# Substitutions in a nanobody against bacterial single-stranded DNA-binding protein

Target, bacterial single-stranded DNA-binding protein: MNNCINLTGRLVEDPEIKKISERARVCNFTLASQRDRKGEDGKYTADFIECVLLNTFADKFVTYARKGDLIQVIGRLETTISKKSEYSRKYYKVHCDKWYLLNSASGSEPQLTEEEAEK

Starting nanobody, numbered sequentially along the chain: QVQLVESGGSLVQPGGSLRLSCAASGRITSNYIIGWFRQAPGKEREFVAAILLSLDMVNYADSAKGRFTLSRDNTKNTVYLQMNSLKPDDTAVYYCAATKNYLHIGDPETYAYWGQGTQVTVSS

The two are predicted to dock like this:
């Protein structure tokens, strides 16, 4: 069934990779997705979007992406249920299939090799 | 290992203005959210506003929009809540709080560190 999320946001903190098994690695990260309207204080409101990358995609992401970078992700929206407190709380994650570094916040250009094939 | 100290609470008349400060110290980093909550007598702690330090992005409760403004001092870890057009309903103890958890930022349980509170009273 169709389930596609495409969004752009800024990375709120430097990403970290975590091993979850002998073969599986995960990077959970948050994008601050700016709403269109500036407030009276000259600041944007952010929606905080939880994202996850797995395995080799996570490895590459942690290598290249840094806090403040403008990131585009394409993936699926999946529900997650809070496992604590009987008061049921749903939250959503974007399980990312692809990511793109659109602009570096540090002013450094991201370095991508020619071996990184892309469509 | 993060300490928060609020200041600036006072008695003001309706329609008045007040600026609260939240001074953060310890191992606070720019990936923290600093939030303001308030608690009126007999009520539960309610969300007022929050700022993500790294990106200078803000979220306001509906009751605060248009009247309250967050700002920060980039030379130190201090967040300000400018409150304008104060009403008697704004009377409460105001708390600042800090978290690195970006889910449910309007929920007090999301926040790991809390200040002691500062009293704001709006009355004639």
């Amino acid at each position: 069934m169709n389930n596609c999320i495409n969004l752009t946001g800024r990375l709120v903190e430097d990403p970290e990779i975590k091993k979850i098994s002998e073969r599986a690695r995960v990077c959970n990260f948050t994008l601050a997705s700016q709403r269109d309207r500036k407030g009276e204080d000259g600041k944007y409101t952010a929606d905080f979007i939880e994202c996850v990358l797995l395995n080799t995609f996570a490895d590459k992401f942690v290598t290249y992406a840094r806090k403040g970078d403008l990131i585009q992700v394409i993936g699926r929206l999946e529900t997650t249920i809070s496992k604590k407190s009987e008061y049921s709380r749903k939250y959503y994650k974007v399980h990312c299939d692809k990511w793109y570094l659109l602009n570096s916040a540090s002013g450094s250009e991201p370095q991508l090799t020619e071996e990184e094939a892309e469509k | 290992q993060v300490q928060l100290v609020e200041s600036g609470g006072s008695l003001v008349q309706p329609g008045g203005s007040l600026r609260l400060s939240c001074a953060a110290s310890g191992r606070i980093t720019s990936n923290y959210i600093i939030g303001w909550f308030r608690q009126a007598p007999g009520k539960e702690r309610e969300f007022v506003a929050a700022i993500l330090l790294s990106l200078d992005m803000v979220n306001y409760a509906d009751s605060a929009k248009g009247r309250f403004t967050l700002s920060r001092d980039n030379t130190k870890n201090t967040v300000y809540l400018q409150m304008n057009s104060l009403k008697p309903d704004d009377t409460a103890v105001y708390y600042c709080a800090a978290t690195k958890n970006y889910l449910h930022i309007g929920d007090p349980e999301t926040y790991a560190y809390w200040g002691q509170g500062t009293q704001v009273t709006v009355s004639s």

All structures and binding outcomes here are computed rather than measured.

## 1. What does His104Glu do in the binder's CDR3?

Computed binding goes down relative to the starting design, which remains the parent sequence. His104 rests against target Arg89, while glutamate touches both Arg89 and Tyr91. However, the binder shifts, gaining backbone hydrogen bonds elsewhere as its Asp56 and Val58 lose contact with target Lys43. Although glutamate complements the arginine's charge, a flat ring may suit this spot better.

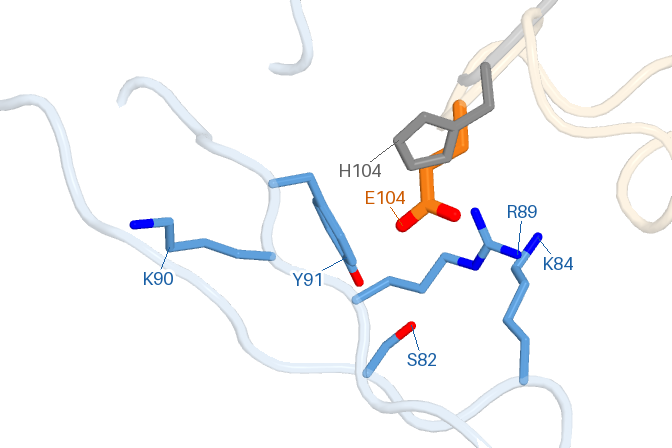
His104Glu, with the old side chain in gray, the new one in orange, and target residues including Arg89 and Tyr91 in blue. Dashes in these pictures mark polar contacts in a single prediction; a bond that most other predictions lack is treated as absent in the text.

## 2. How does Val58Phe fare in CDR2?

Predicted binding is weaker. Val58 lies against target Lys43 and makes backbone hydrogen bonds with Tyr44 and Thr45. With phenylalanine, backbone pairing moves from Tyr44 to Ala46, and Lys43 loses both this packing and its salt bridge to binder Asp56. The bulkier side chain probably displaces this stretch of the binder.

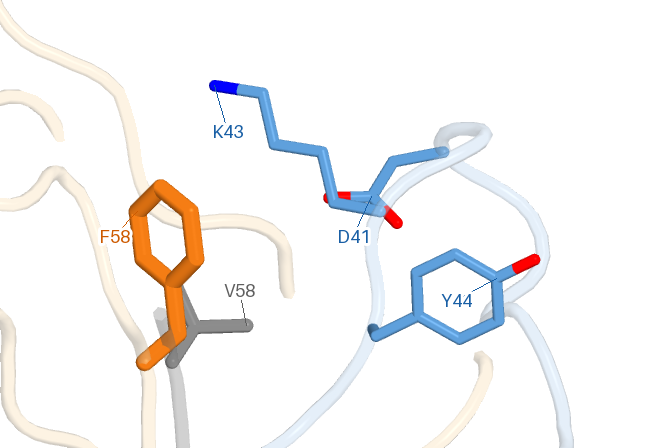
Val58Phe beside target Asp41, Lys43 and Tyr44.

## 3. What about Val58Asp?

This substitution is predicted to be strongly deleterious, and the candidate cannot be placed reliably on the target. Aspartate might seem a partner for target Lys43, but it removes valine's nonpolar surface and may be repelled by nearby target Asp41.

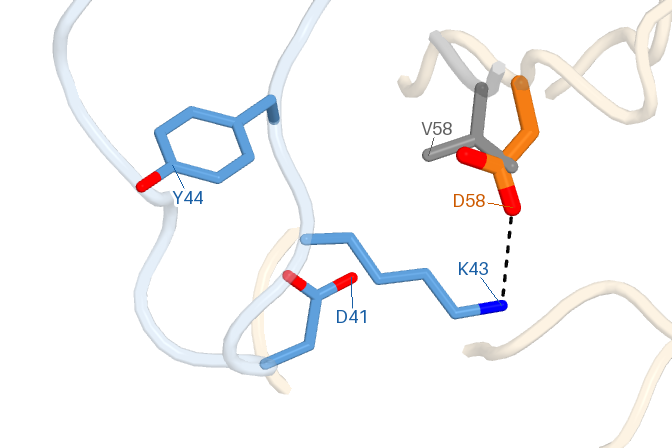
Val58Asp with target Asp41, Lys43 and Tyr44.

## 4. How does Val58Trp compare with the parent sequence?

Computed binding falls sharply, leaving no dependable arrangement to inspect. Taken with phenylalanine and aspartate, tryptophan suggests that the backbone pairing here needs a compact, uncharged side chain. Val58 stays.

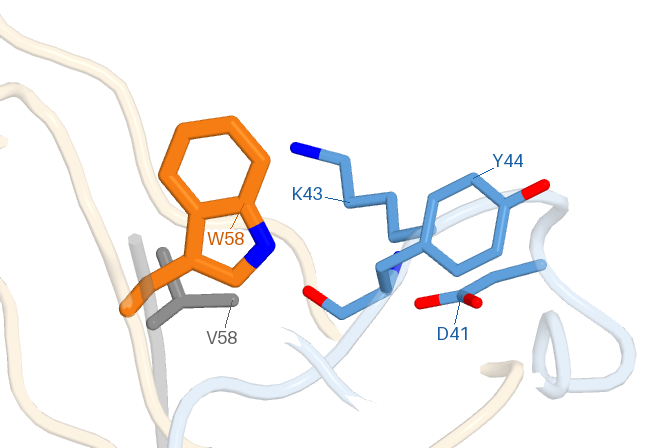
Val58Trp near target Asp41, Lys43 and Tyr44.

## 5. What follows from Tyr102Ile in CDR3?

Predicted binding is much weaker. In the parent sequence, Tyr102 spreads across target Val12, Thr30 and Phe48. The candidate's position is uncertain, but a shorter, branched side chain probably cannot cover this patch as the ring does.

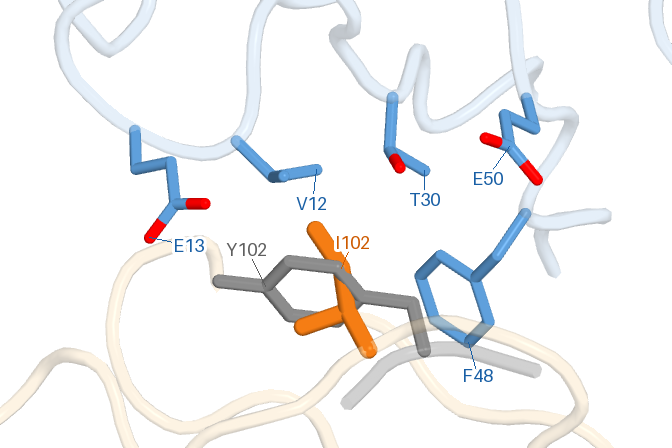
Tyr102Ile among target residues including Val12, Thr30 and Phe48.

## 6. What is the effect of Asn59Asp in CDR2?

The modelled interface deteriorates severely, and no trustworthy complex emerges. Asn59 hydrogen-bonds to the backbone of target Ala46. Aspartate has nearly the same shape but is charged and lacks the amide's hydrogen-bond donor, which may be what that backbone requires.

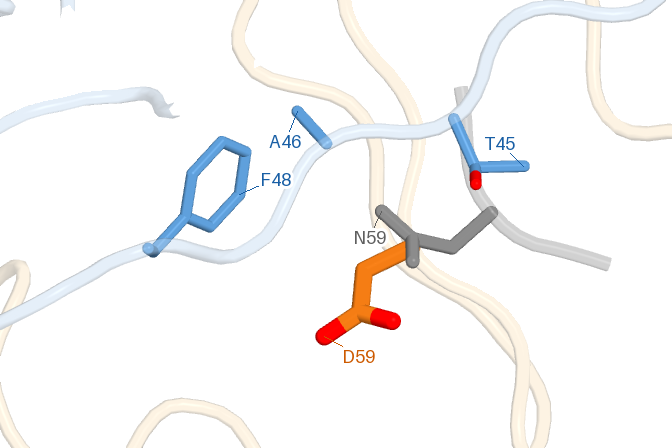
Asn59Asp beside target Thr45, Ala46 and Phe48.

## 7. How does CDR3 respond to Asp107Pro?

Computed binding drops steeply, with the binder's placement left in doubt. Asp107 forms a salt bridge with target Arg89. Proline cannot supply that charge, and its rigid ring may also bend the loop unfavorably.

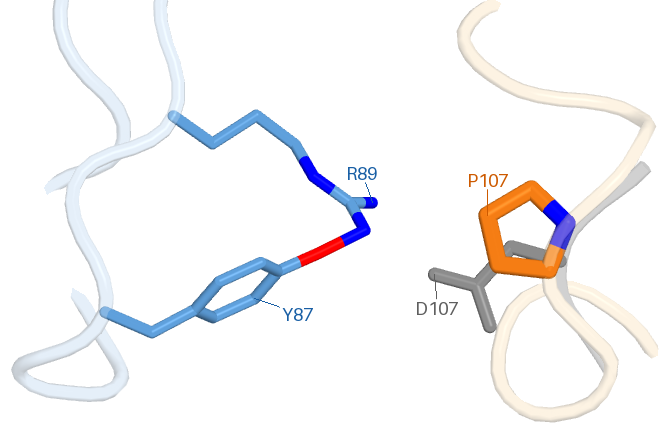
Asp107Pro, overlaid on the parent sequence's pose, near target Tyr87 and Arg89.

## 8. What happens with Leu52Tyr in CDR2?

The change is predicted to be highly deleterious. Leu52 nestles against target Val12 and Phe48, both nonpolar. A larger ring with a polar tip may not fit there, though the candidate yields no reliable structure to check.

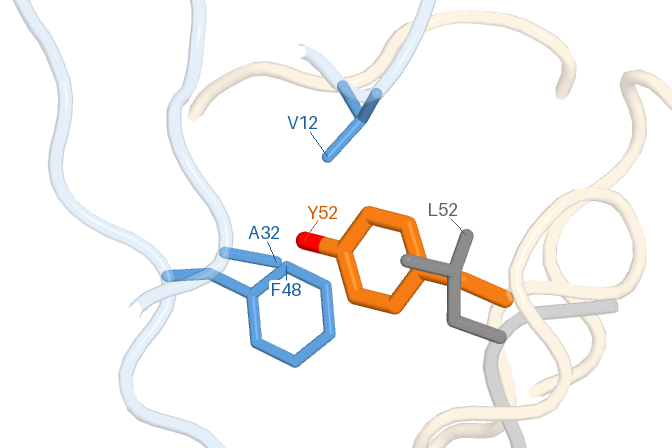
Leu52Tyr with target Val12, Ala32 and Phe48.

## 9. What does Ser54Met do in CDR2?

Predicted binding is much stronger, and this candidate becomes the parent sequence. Serine only grazes target Val12 and Lys67, whereas methionine settles against both. Its long, flexible side chain probably fills space between the valine and the lysine's hydrocarbon stem.

Elsewhere, binder Asn31 gains a hydrogen bond to the backbone of target Val12, and binder Met57 reaches target Tyr44. Packing against target Asp41 passes from framework Thr69 to Tyr60.

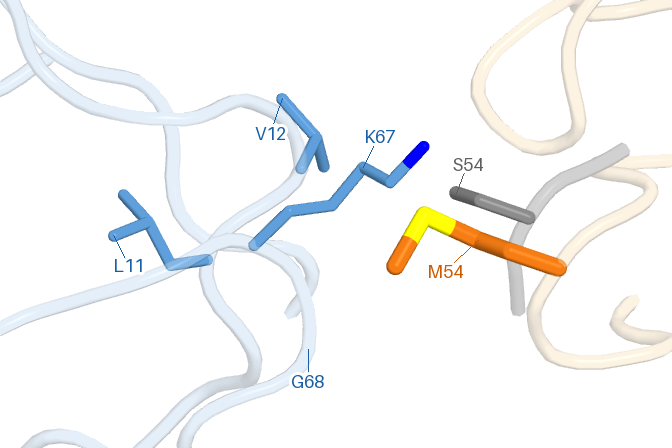
Ser54Met among target Leu11, Val12, Lys67 and Gly68.

## 10. With Met54 in place, how does His104Phe fare?

The modelled interface improves, so Phe104 joins Met54 in the parent sequence. In the Met54 design, histidine both touches and hydrogen-bonds to target Arg89. Phenylalanine keeps only the packing, which suggests that a ring face against arginine matters more than the hydrogen bond. Binder Thr69 regains contact with target Asp41, while a salt bridge between binder Lys100 and target Glu13 disappears.

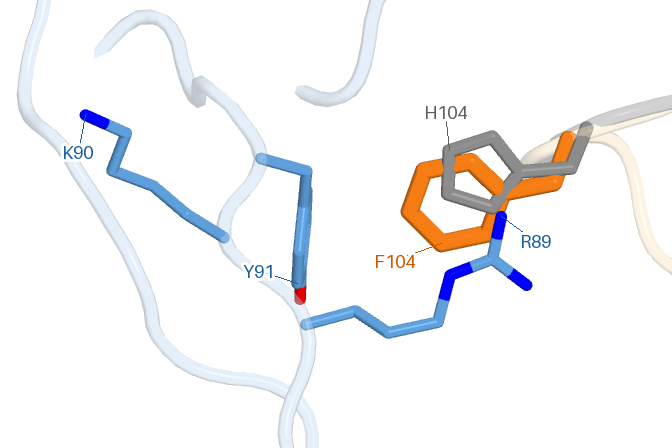
His104Phe beside target Arg89, Lys90 and Tyr91.

## 11. What comes of Leu52Val in CDR2?

Computed binding goes down markedly. Valine touches target Phe48 just as leucine does, and binder Phe104 even gains contact with target Tyr91. The contacts do not explain the loss, though the shorter side chain may fit less snugly.

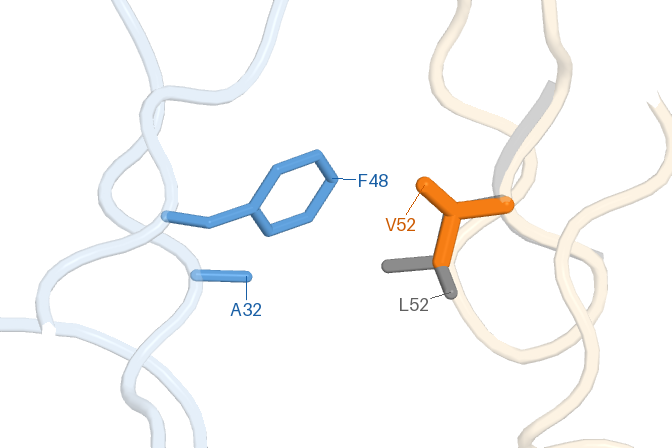
Leu52Val near target Ala32 and Phe48.

## 12. How does Asn31His in CDR1 affect the design?

The modelled interface deteriorates greatly. Asn31 hydrogen-bonds to target Glu13, while histidine merely leans against it. Binder Met54 and Phe104 add contacts with target Gly68 and Tyr91, respectively, but these apparently cannot replace a well-aligned bond to the carboxylate.

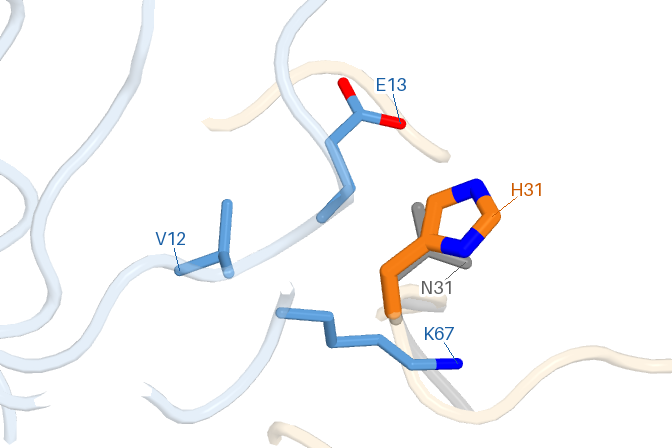
Asn31His with target Val12, Glu13 and Lys67.

## 13. What does Tyr102Met do in CDR3?

Predicted binding is far weaker. Methionine still reaches target Val12, Thr30 and Phe48, and binder Phe104 picks up target Tyr91, so contacts alone do not account for this. A flexible chain may be a poor replacement for tyrosine's broad, rigid ring.

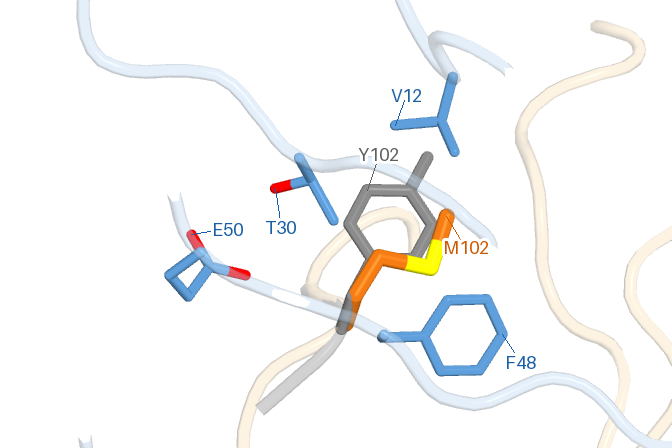
Tyr102Met among target Val12, Thr30, Phe48 and Glu50.

## 14. How does Tyr102Ile fare alongside Met54 and Phe104?

It is again predicted to be strongly deleterious, with no convincing placement on the target. The gains elsewhere do not appear to relieve the need for tyrosine over target Val12, Thr30 and Phe48.

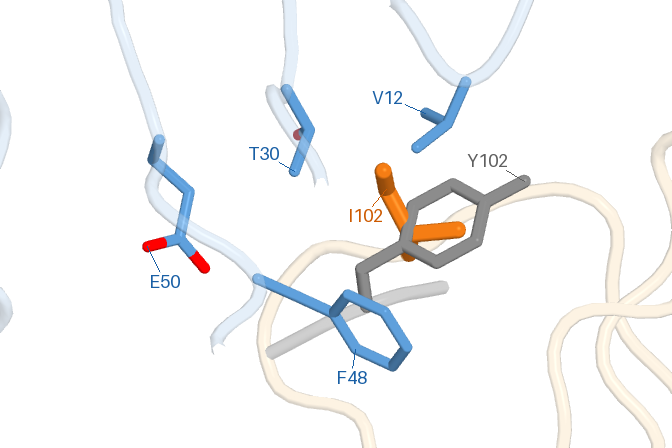
Tyr102Ile beside target Val12, Thr30, Phe48 and Glu50.

## 15. What is the effect of Leu52Ile in CDR2?

Computed binding falls a long way, and the bound arrangement becomes uncertain. Isoleucine matches leucine in size but branches closer to the backbone. Together with tyrosine and valine, it suggests that the fit against target Phe48 depends on leucine's particular shape.

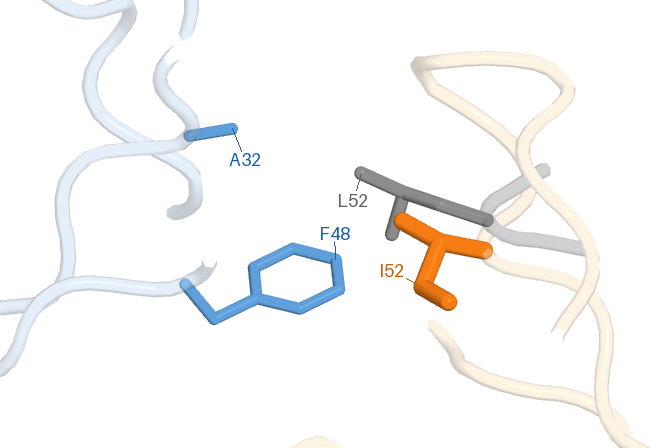
Leu52Ile with target Ala32 and Phe48.

## What the predictions favor

The best design carries Ser54Met and His104Phe. Its interface is modelled with confidence, and its predicted binding is much stronger than the starting design's.

Final sequence: QVQLVESGGSLVQPGGSLRLSCAASGRITSNYIIGWFRQAPGKEREFVAAILLMLDMVNYADSAKGRFTLSRDNTKNTVYLQMNSLKPDDTAVYYCAATKNYLFIGDPETYAYWGQGTQVTVSS

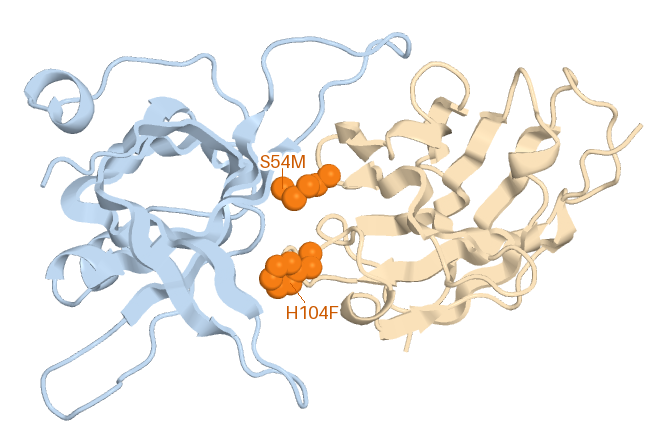
The final complex, with the target in pale blue, the binder in pale orange, and Met54 and Phe104 as orange spheres.

The predictions favor a closely fitted nonpolar cluster around target Phe48, formed by binder Ile33, Leu52, Tyr102 and Ile105. They also favor a long nonpolar side chain at binder position 54, reaching target Val12 and Lys67, and an aromatic ring at 104, against target Arg89.

Among polar contacts, they favor amides at binder positions 31 and 59, for target Glu13 and the Ala46 backbone, and aspartate at 107, for target Arg89. Compact valine suits position 58, where the two backbones pair.

They argue against bulk at 58, negative charge at 58, 59 or 104, histidine at 31, proline at 107, and replacing Leu52 or Tyr102, even with side chains that touch the same target residues.